The starting design is a 66-residue minibinder directed against a HIT domain-containing protein. It lays its first strand alongside a strand of the target and rests its first helix on the adjoining surface.

Target sequence: MNCVYCGNLEIKERAIMKNDLAFAFLTNIPITPGHTLISPLRCIKTMEELSKRELEDIMNMRTILCAGLKKLYGEEGFNFAWNEGEMAGQSVPHFHLHIVPRKEGDSGIREYEPRKFLYRPGSREKTPESELAKMAEEIKIALDENYG

Starting binder sequence: DIDEVFLAIREVVRELKPGKDSDFNVLIAYNPEDGRYYVALSIVNGDEPTYRLFRSLSQIREVFRR

All structures and effects on binding described here are computed, and none is measured.

Binder Phe24, Val26 and Ile28 pair through their backbones with target Glu84, Trp82 and Phe80. On the helix, binder Phe6 sits among target Met47, Met59, Arg62, Phe80, Trp82 and Leu97. Binder Leu27 and Tyr51 meet the target loop that runs from Tyr112 to Phe117. Each variant adds one mutation to the incumbent, the best design so far.

Under Asp3→Glu, the predicted affinity barely moves. Binder Asp3, on the helix, forms a salt bridge with target Arg62. The longer glutamate lies against target Met59 instead, and binder Phe6 loses touch with Arg62. The salt bridge appears dispensable, and the starting design remains the incumbent.

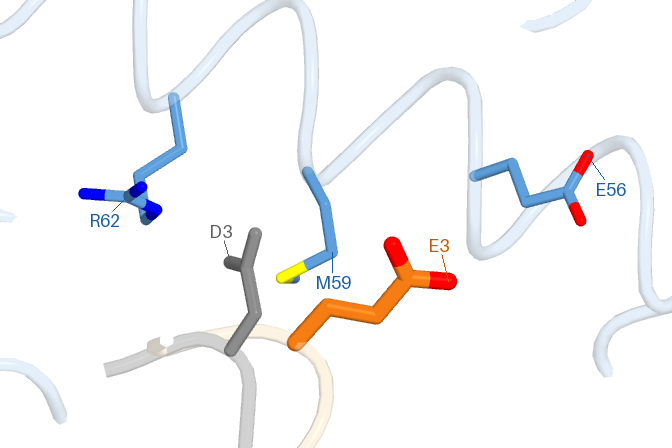
Asp3→Glu near target Met59 and Arg62, with the old side chain in gray, the new one in orange and target residues in blue. Only one of the repeated predictions is pictured each time, with dashes for its possible hydrogen bonds; the description keeps to bonds found in a majority of the models.

Swapping in Asp3→Asn is expected to leave an about equally good binder. The neutral amide replaces the salt bridge to target Arg62 with a hydrogen bond, which suggests that this position does not need a charge. Asp3 stays.

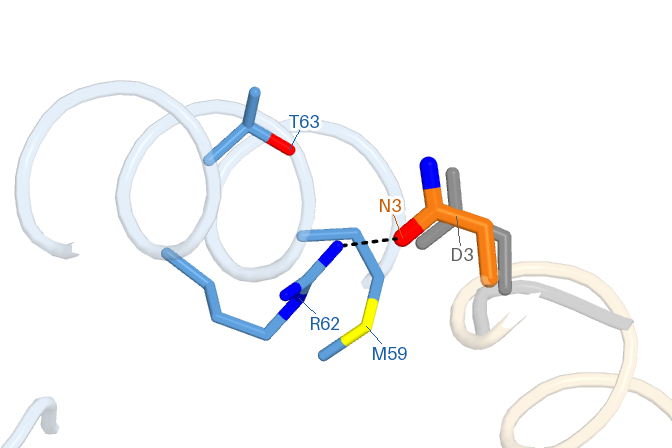
Asp3→Asn with target Met59, Arg62 and Thr63.

The Phe6→Tyr variant is predicted to bind about as strongly as the incumbent. Tyrosine keeps target Met47 and Trp82 as neighbors and adds Leu55, but gives up Met59, Arg62, Phe80 and Leu97. This largely hydrophobic site seems to accept either aromatic ring, and the mutation is not kept.

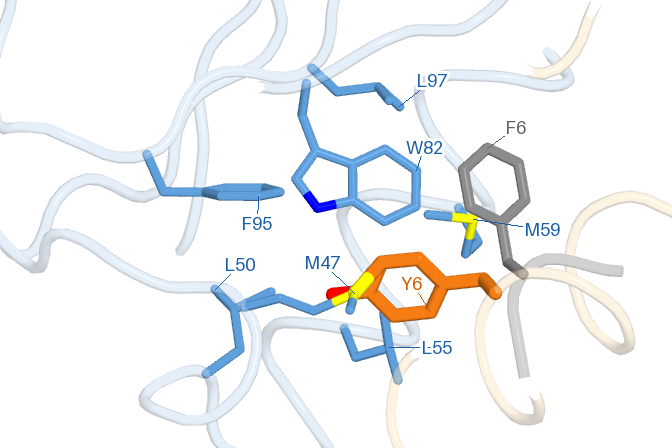
Phe6→Tyr among target Met47, Leu55, Met59, Trp82 and Leu97.

The Val26→Met substitution is essentially neutral for modelled affinity. Both residues hydrogen-bond to the backbone of target Trp82 and lie against that residue. Strand pairing uses main-chain atoms, so the longer side chain can preserve it without evidently adding anything. Val26 is retained.

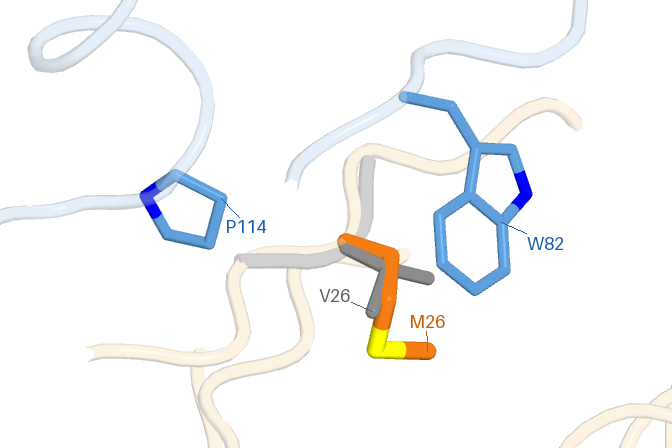
Val26→Met beside target Trp82 and Pro114.

For Leu27→Phe, the computed effect on binding is unfavorable. Leucine, on the pairing strand, nestles among target Asn79, Tyr112, Pro114 and Phe117. The phenylalanine variant cannot be placed reliably, so its contacts are unknown. A rigid ring may be too large for the space, but that remains conjecture, and Leu27 stays.

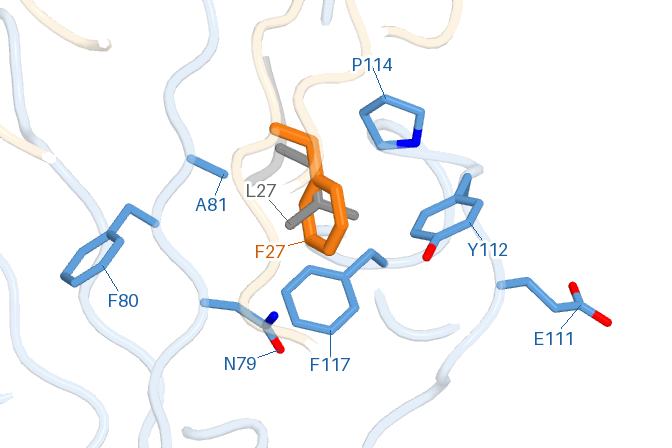
Leu27→Phe with target Asn79, Tyr112, Pro114 and Phe117.

With Phe24→Val, the predicted affinity rises sharply. The local contacts do not explain the gain, since both residues pair with the backbone of target Glu84 and touch that residue. Valine is β-branched and favors strand geometry, so it may seat this end of the strand better.

Elsewhere, binder Leu7 reaches target Leu55, and binder Arg10 and Asp23 gain hydrogen bonds to the backbones of target Leu50 and Ala88, respectively. Binder Ser42 and Tyr51 lose contacts with target Glu113. This variant becomes the incumbent.

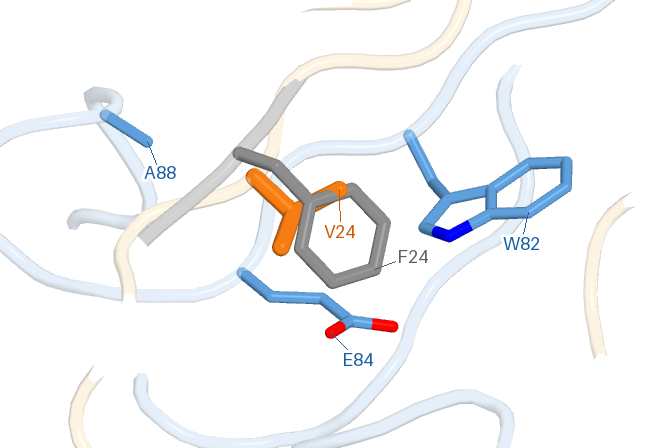
Phe24→Val near target Trp82, Glu84 and Ala88.

Introducing Asp23→Arg should, by prediction, leave binding about as strong as before. Aspartate, early in the pairing strand, hydrogen-bonds to the backbones of target Met87 and Ala88. Arginine still lies against both but makes neither bond, and binder Lys17 loses its salt bridge to target Glu84. The site seems to tolerate even a charge reversal, and Asp23 remains.

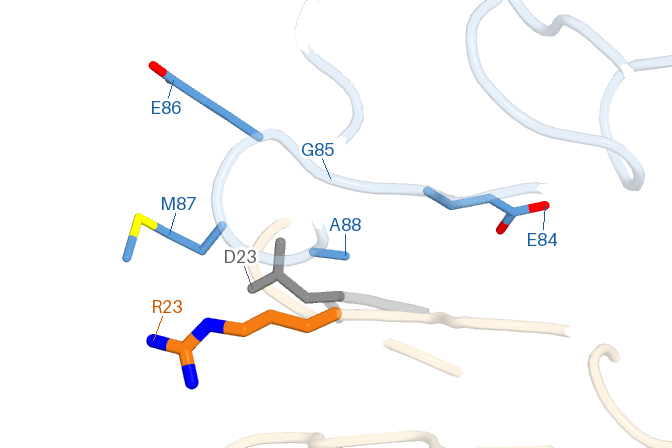
Asp23→Arg beside target Glu84, Gly85, Met87 and Ala88.

The Ala29→Asp variant is modelled to bind more strongly than the incumbent. Alanine only touches target Tyr112, whereas aspartate hydrogen-bonds to target Asn79. Next door, binder Tyr30 trades its backbone hydrogen bond to Asn79 for main-chain pairing with target Phe78. A short polar side chain apparently satisfies Asn79 while the strand pairing extends, and the mutation is carried forward.

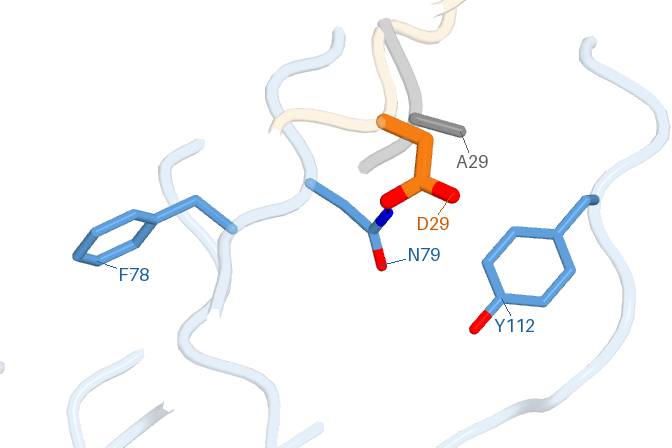
Ala29→Asp with target Phe78, Asn79 and Tyr112.

The Leu7→Tyr substitution enhances predicted affinity. Leucine reaches from the binder helix to target Leu55, and tyrosine spans both Leu55 and Met59. The broader ring probably covers more of the nonpolar face of this target helix. Binder Tyr51 also gains contact with target Pro114, and Tyr7 joins Val24 and Asp29 in the incumbent.

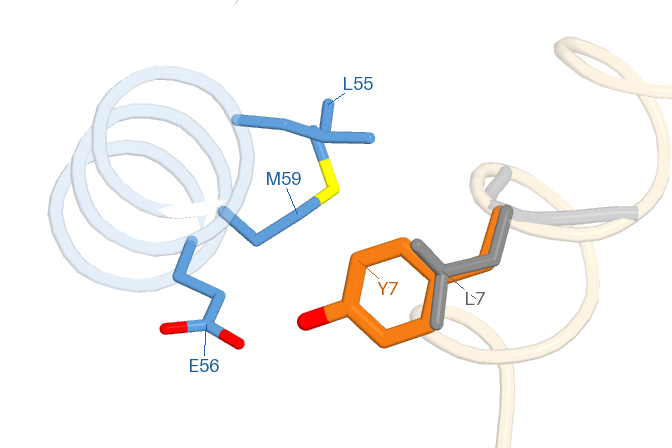
Leu7→Tyr against target Leu55, Glu56 and Met59.

For Ser42→Asp, the computed verdict is strongly unfavorable. Serine, on the binder's second strand, rests against target Arg115, and aspartate forms a salt bridge with it. However, binder Tyr30 no longer pairs with target Phe78, and binder Arg10 and Asp23 lose hydrogen bonds to the backbones of target Met47 and Ala88, respectively.

The new charge may shift the binder, or sit poorly near target Glu113, which Ser42 contacts in the starting design. An added salt bridge is evidently no guarantee of improvement, and Ser42 is kept.

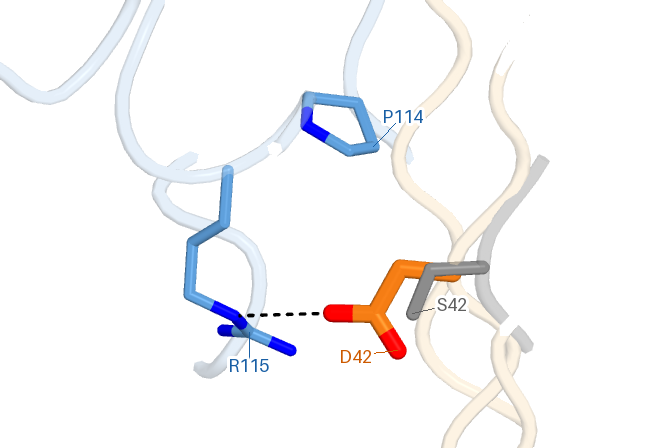
Ser42→Asp near target Pro114 and Arg115.

Under Val13→Ile, the modelled affinity holds about level. Valine, on the binder helix, only grazes target Glu84. Isoleucine reaches target Trp82, while binder Lys17 loses its salt bridge to target Glu48. These changes may offset each other, and the incumbent stands.

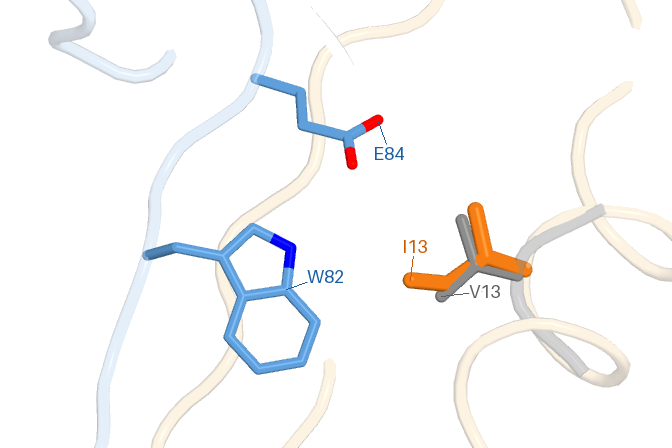
Val13→Ile with target Trp82 and Glu84.

Swapping in Lys20→Glu is predicted to give a comparably good binder. This loop lysine makes only marginal contact with target Glu48, and glutamate has no stable partner on the target. The position is probably too peripheral for its charge to matter, and Lys20 stays.

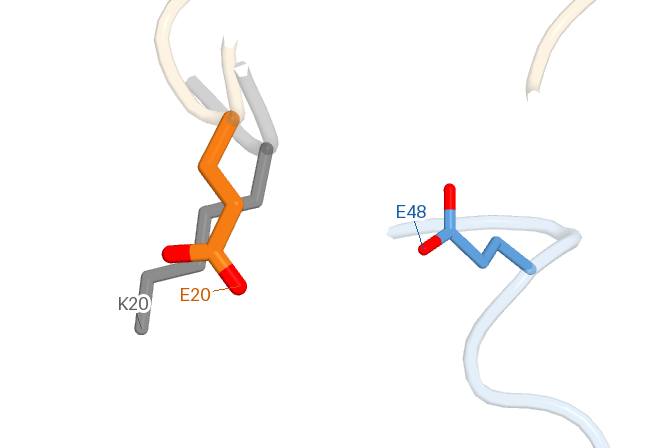
Lys20→Glu near target Glu48.

The Tyr51→Glu variant is predicted to bind far less strongly than the incumbent. Tyrosine, on the binder's third strand, lies along target Glu113, Pro114 and Arg115 and hydrogen-bonds to Glu113 and Arg115. Glutamate gives up these interactions and puts a negative charge close to Glu113, making repulsion a likely cause. The pairing of binder Tyr30 with target Phe78 also disappears, and the variant is set aside.

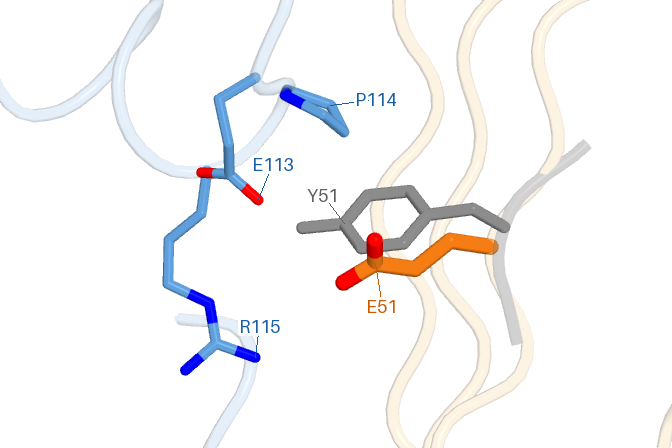
Tyr51→Glu beside target Glu113, Pro114 and Arg115.

The Arg10→Leu substitution greatly reduces computed affinity. From the binder helix, arginine hydrogen-bonds to the backbones of target Met47, Glu48 and Leu50 while lying against Met47, Glu48 and Leu55. Leucine keeps nonpolar contact with Met47 and Leu55 but has no side-chain donor for backbone carbonyls.

Binder Asp3 and Tyr7 also lose target Met59, and binder Ile9 loses target Trp82. Arginine therefore seems to hold the helix in place, and it is retained.

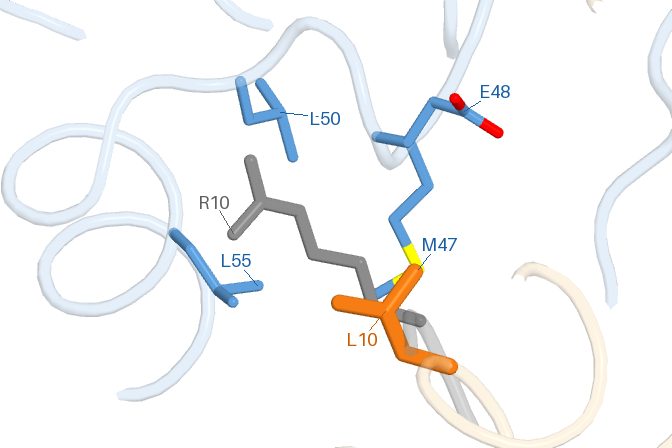
Arg10→Leu among target Met47, Glu48, Leu50 and Leu55.

For Val24→His, the predicted effect on binding is highly unfavorable. Histidine keeps the backbone pairing with target Glu84 and even adds a hydrogen bond to that residue. Binder Lys17, however, loses its salt bridge to Glu84, and binder Asp23 shifts its hydrogen bond from the backbone of target Ala88 to that of Glu86.

Both ring-bearing residues tried at this position fare much worse than valine, consistent with a preference for a compact, β-branched side chain. Val24 stays.

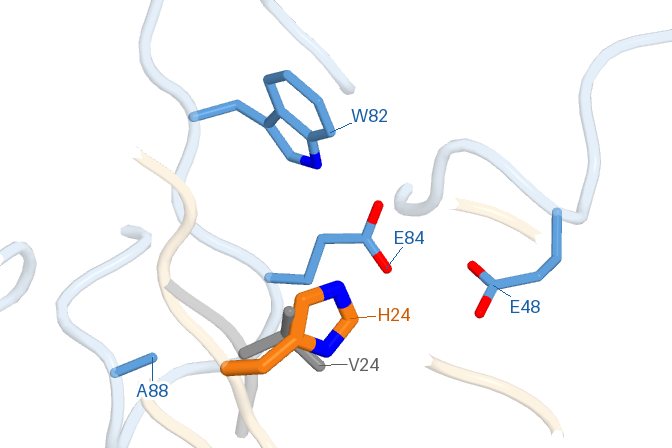
Val24→His with target Glu48, Trp82, Glu84 and Ala88.

With Tyr51→Lys, the expected affinity is little changed. Lysine loses tyrosine's hydrogen bonds and close fit to the target loop, and only brushes target Glu113. The ring thus appears replaceable, which points to negative charge as the main problem with glutamate here. The incumbent keeps Tyr51.

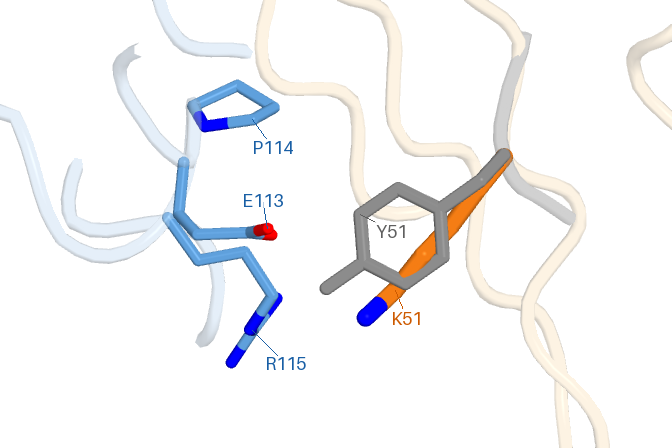
Tyr51→Lys beside target Glu113, Pro114 and Arg115.

Introducing Asp29→Leu leaves a weaker binder in the prediction. Leucine lies against target Asn79 and Tyr112, but its side chain cannot make aspartate's hydrogen bond to Asn79. Alanine and leucine both trail aspartate, suggesting that this polar interaction is worth more than nonpolar contact. Asp29 is retained.

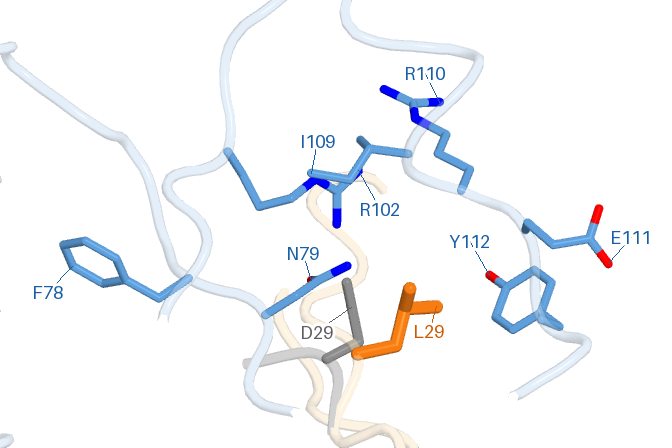
Asp29→Leu near target Phe78, Asn79, Arg102 and Tyr112.

The Val13→Ala variant is computed to bind less strongly than the incumbent. Alanine loses valine's faint contact with target Glu84, and binder Ser42 loses touch with target Arg115. These small changes hardly explain the decline. Since isoleucine is tolerated, a larger nonpolar side chain may help support the binder helix against its own strands. Val13 stays.

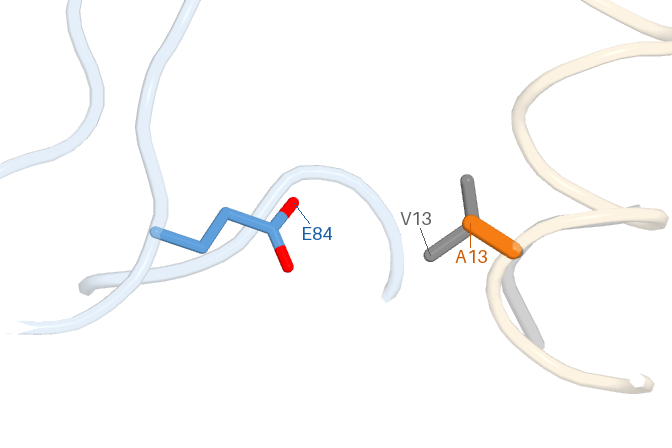
Val13→Ala near target Glu84.

The best design overall carries Leu7→Tyr, Phe24→Val and Ala29→Asp. Its predicted binding is far better than that of the starting design, and its interface is modelled with confidence.

Final binder sequence: DIDEVFYAIREVVRELKPGKDSDVNVLIDYNPEDGRYYVALSIVNGDEPTYRLFRSLSQIREVFRR

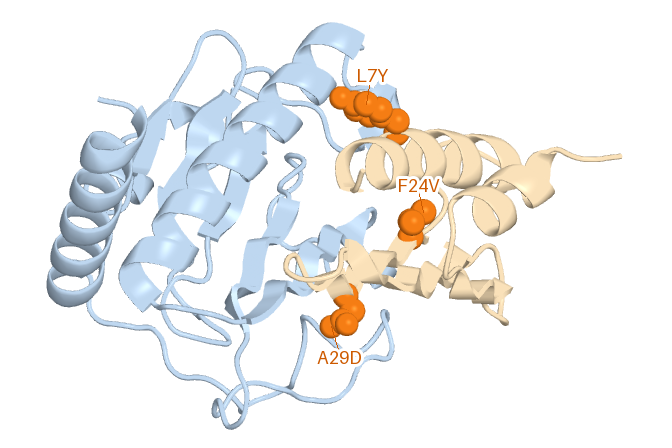
The final complex, with the target in pale blue, the binder in pale orange and side chains that differ from the start as orange spheres.

Against this target, the predictions favor a binder strand that pairs with target Phe78, Phe80, Trp82 and Glu84. Along that strand, they favor compact valine at binder position 24, leucine at 27 and a short hydrogen-bonding aspartate at 29, facing target Asn79. On the binder helix, they favor an aromatic ring at 6, tyrosine at 7 across target Leu55 and Met59, and arginine at 10 to engage the backbones of target Met47, Glu48 and Leu50. Position 13 suits valine or isoleucine, while binder positions 3, 20, 23 and 26 tolerate the alternatives tried.

The predictions argue against acidic residues at binder positions 42 and 51, beside the target loop bearing Glu113, even when a salt bridge to target Arg115 can form. They also disfavor phenylalanine or histidine at 24, leucine at 10, nonpolar side chains at 29, alanine at 13 and, with less structural certainty, phenylalanine at 27.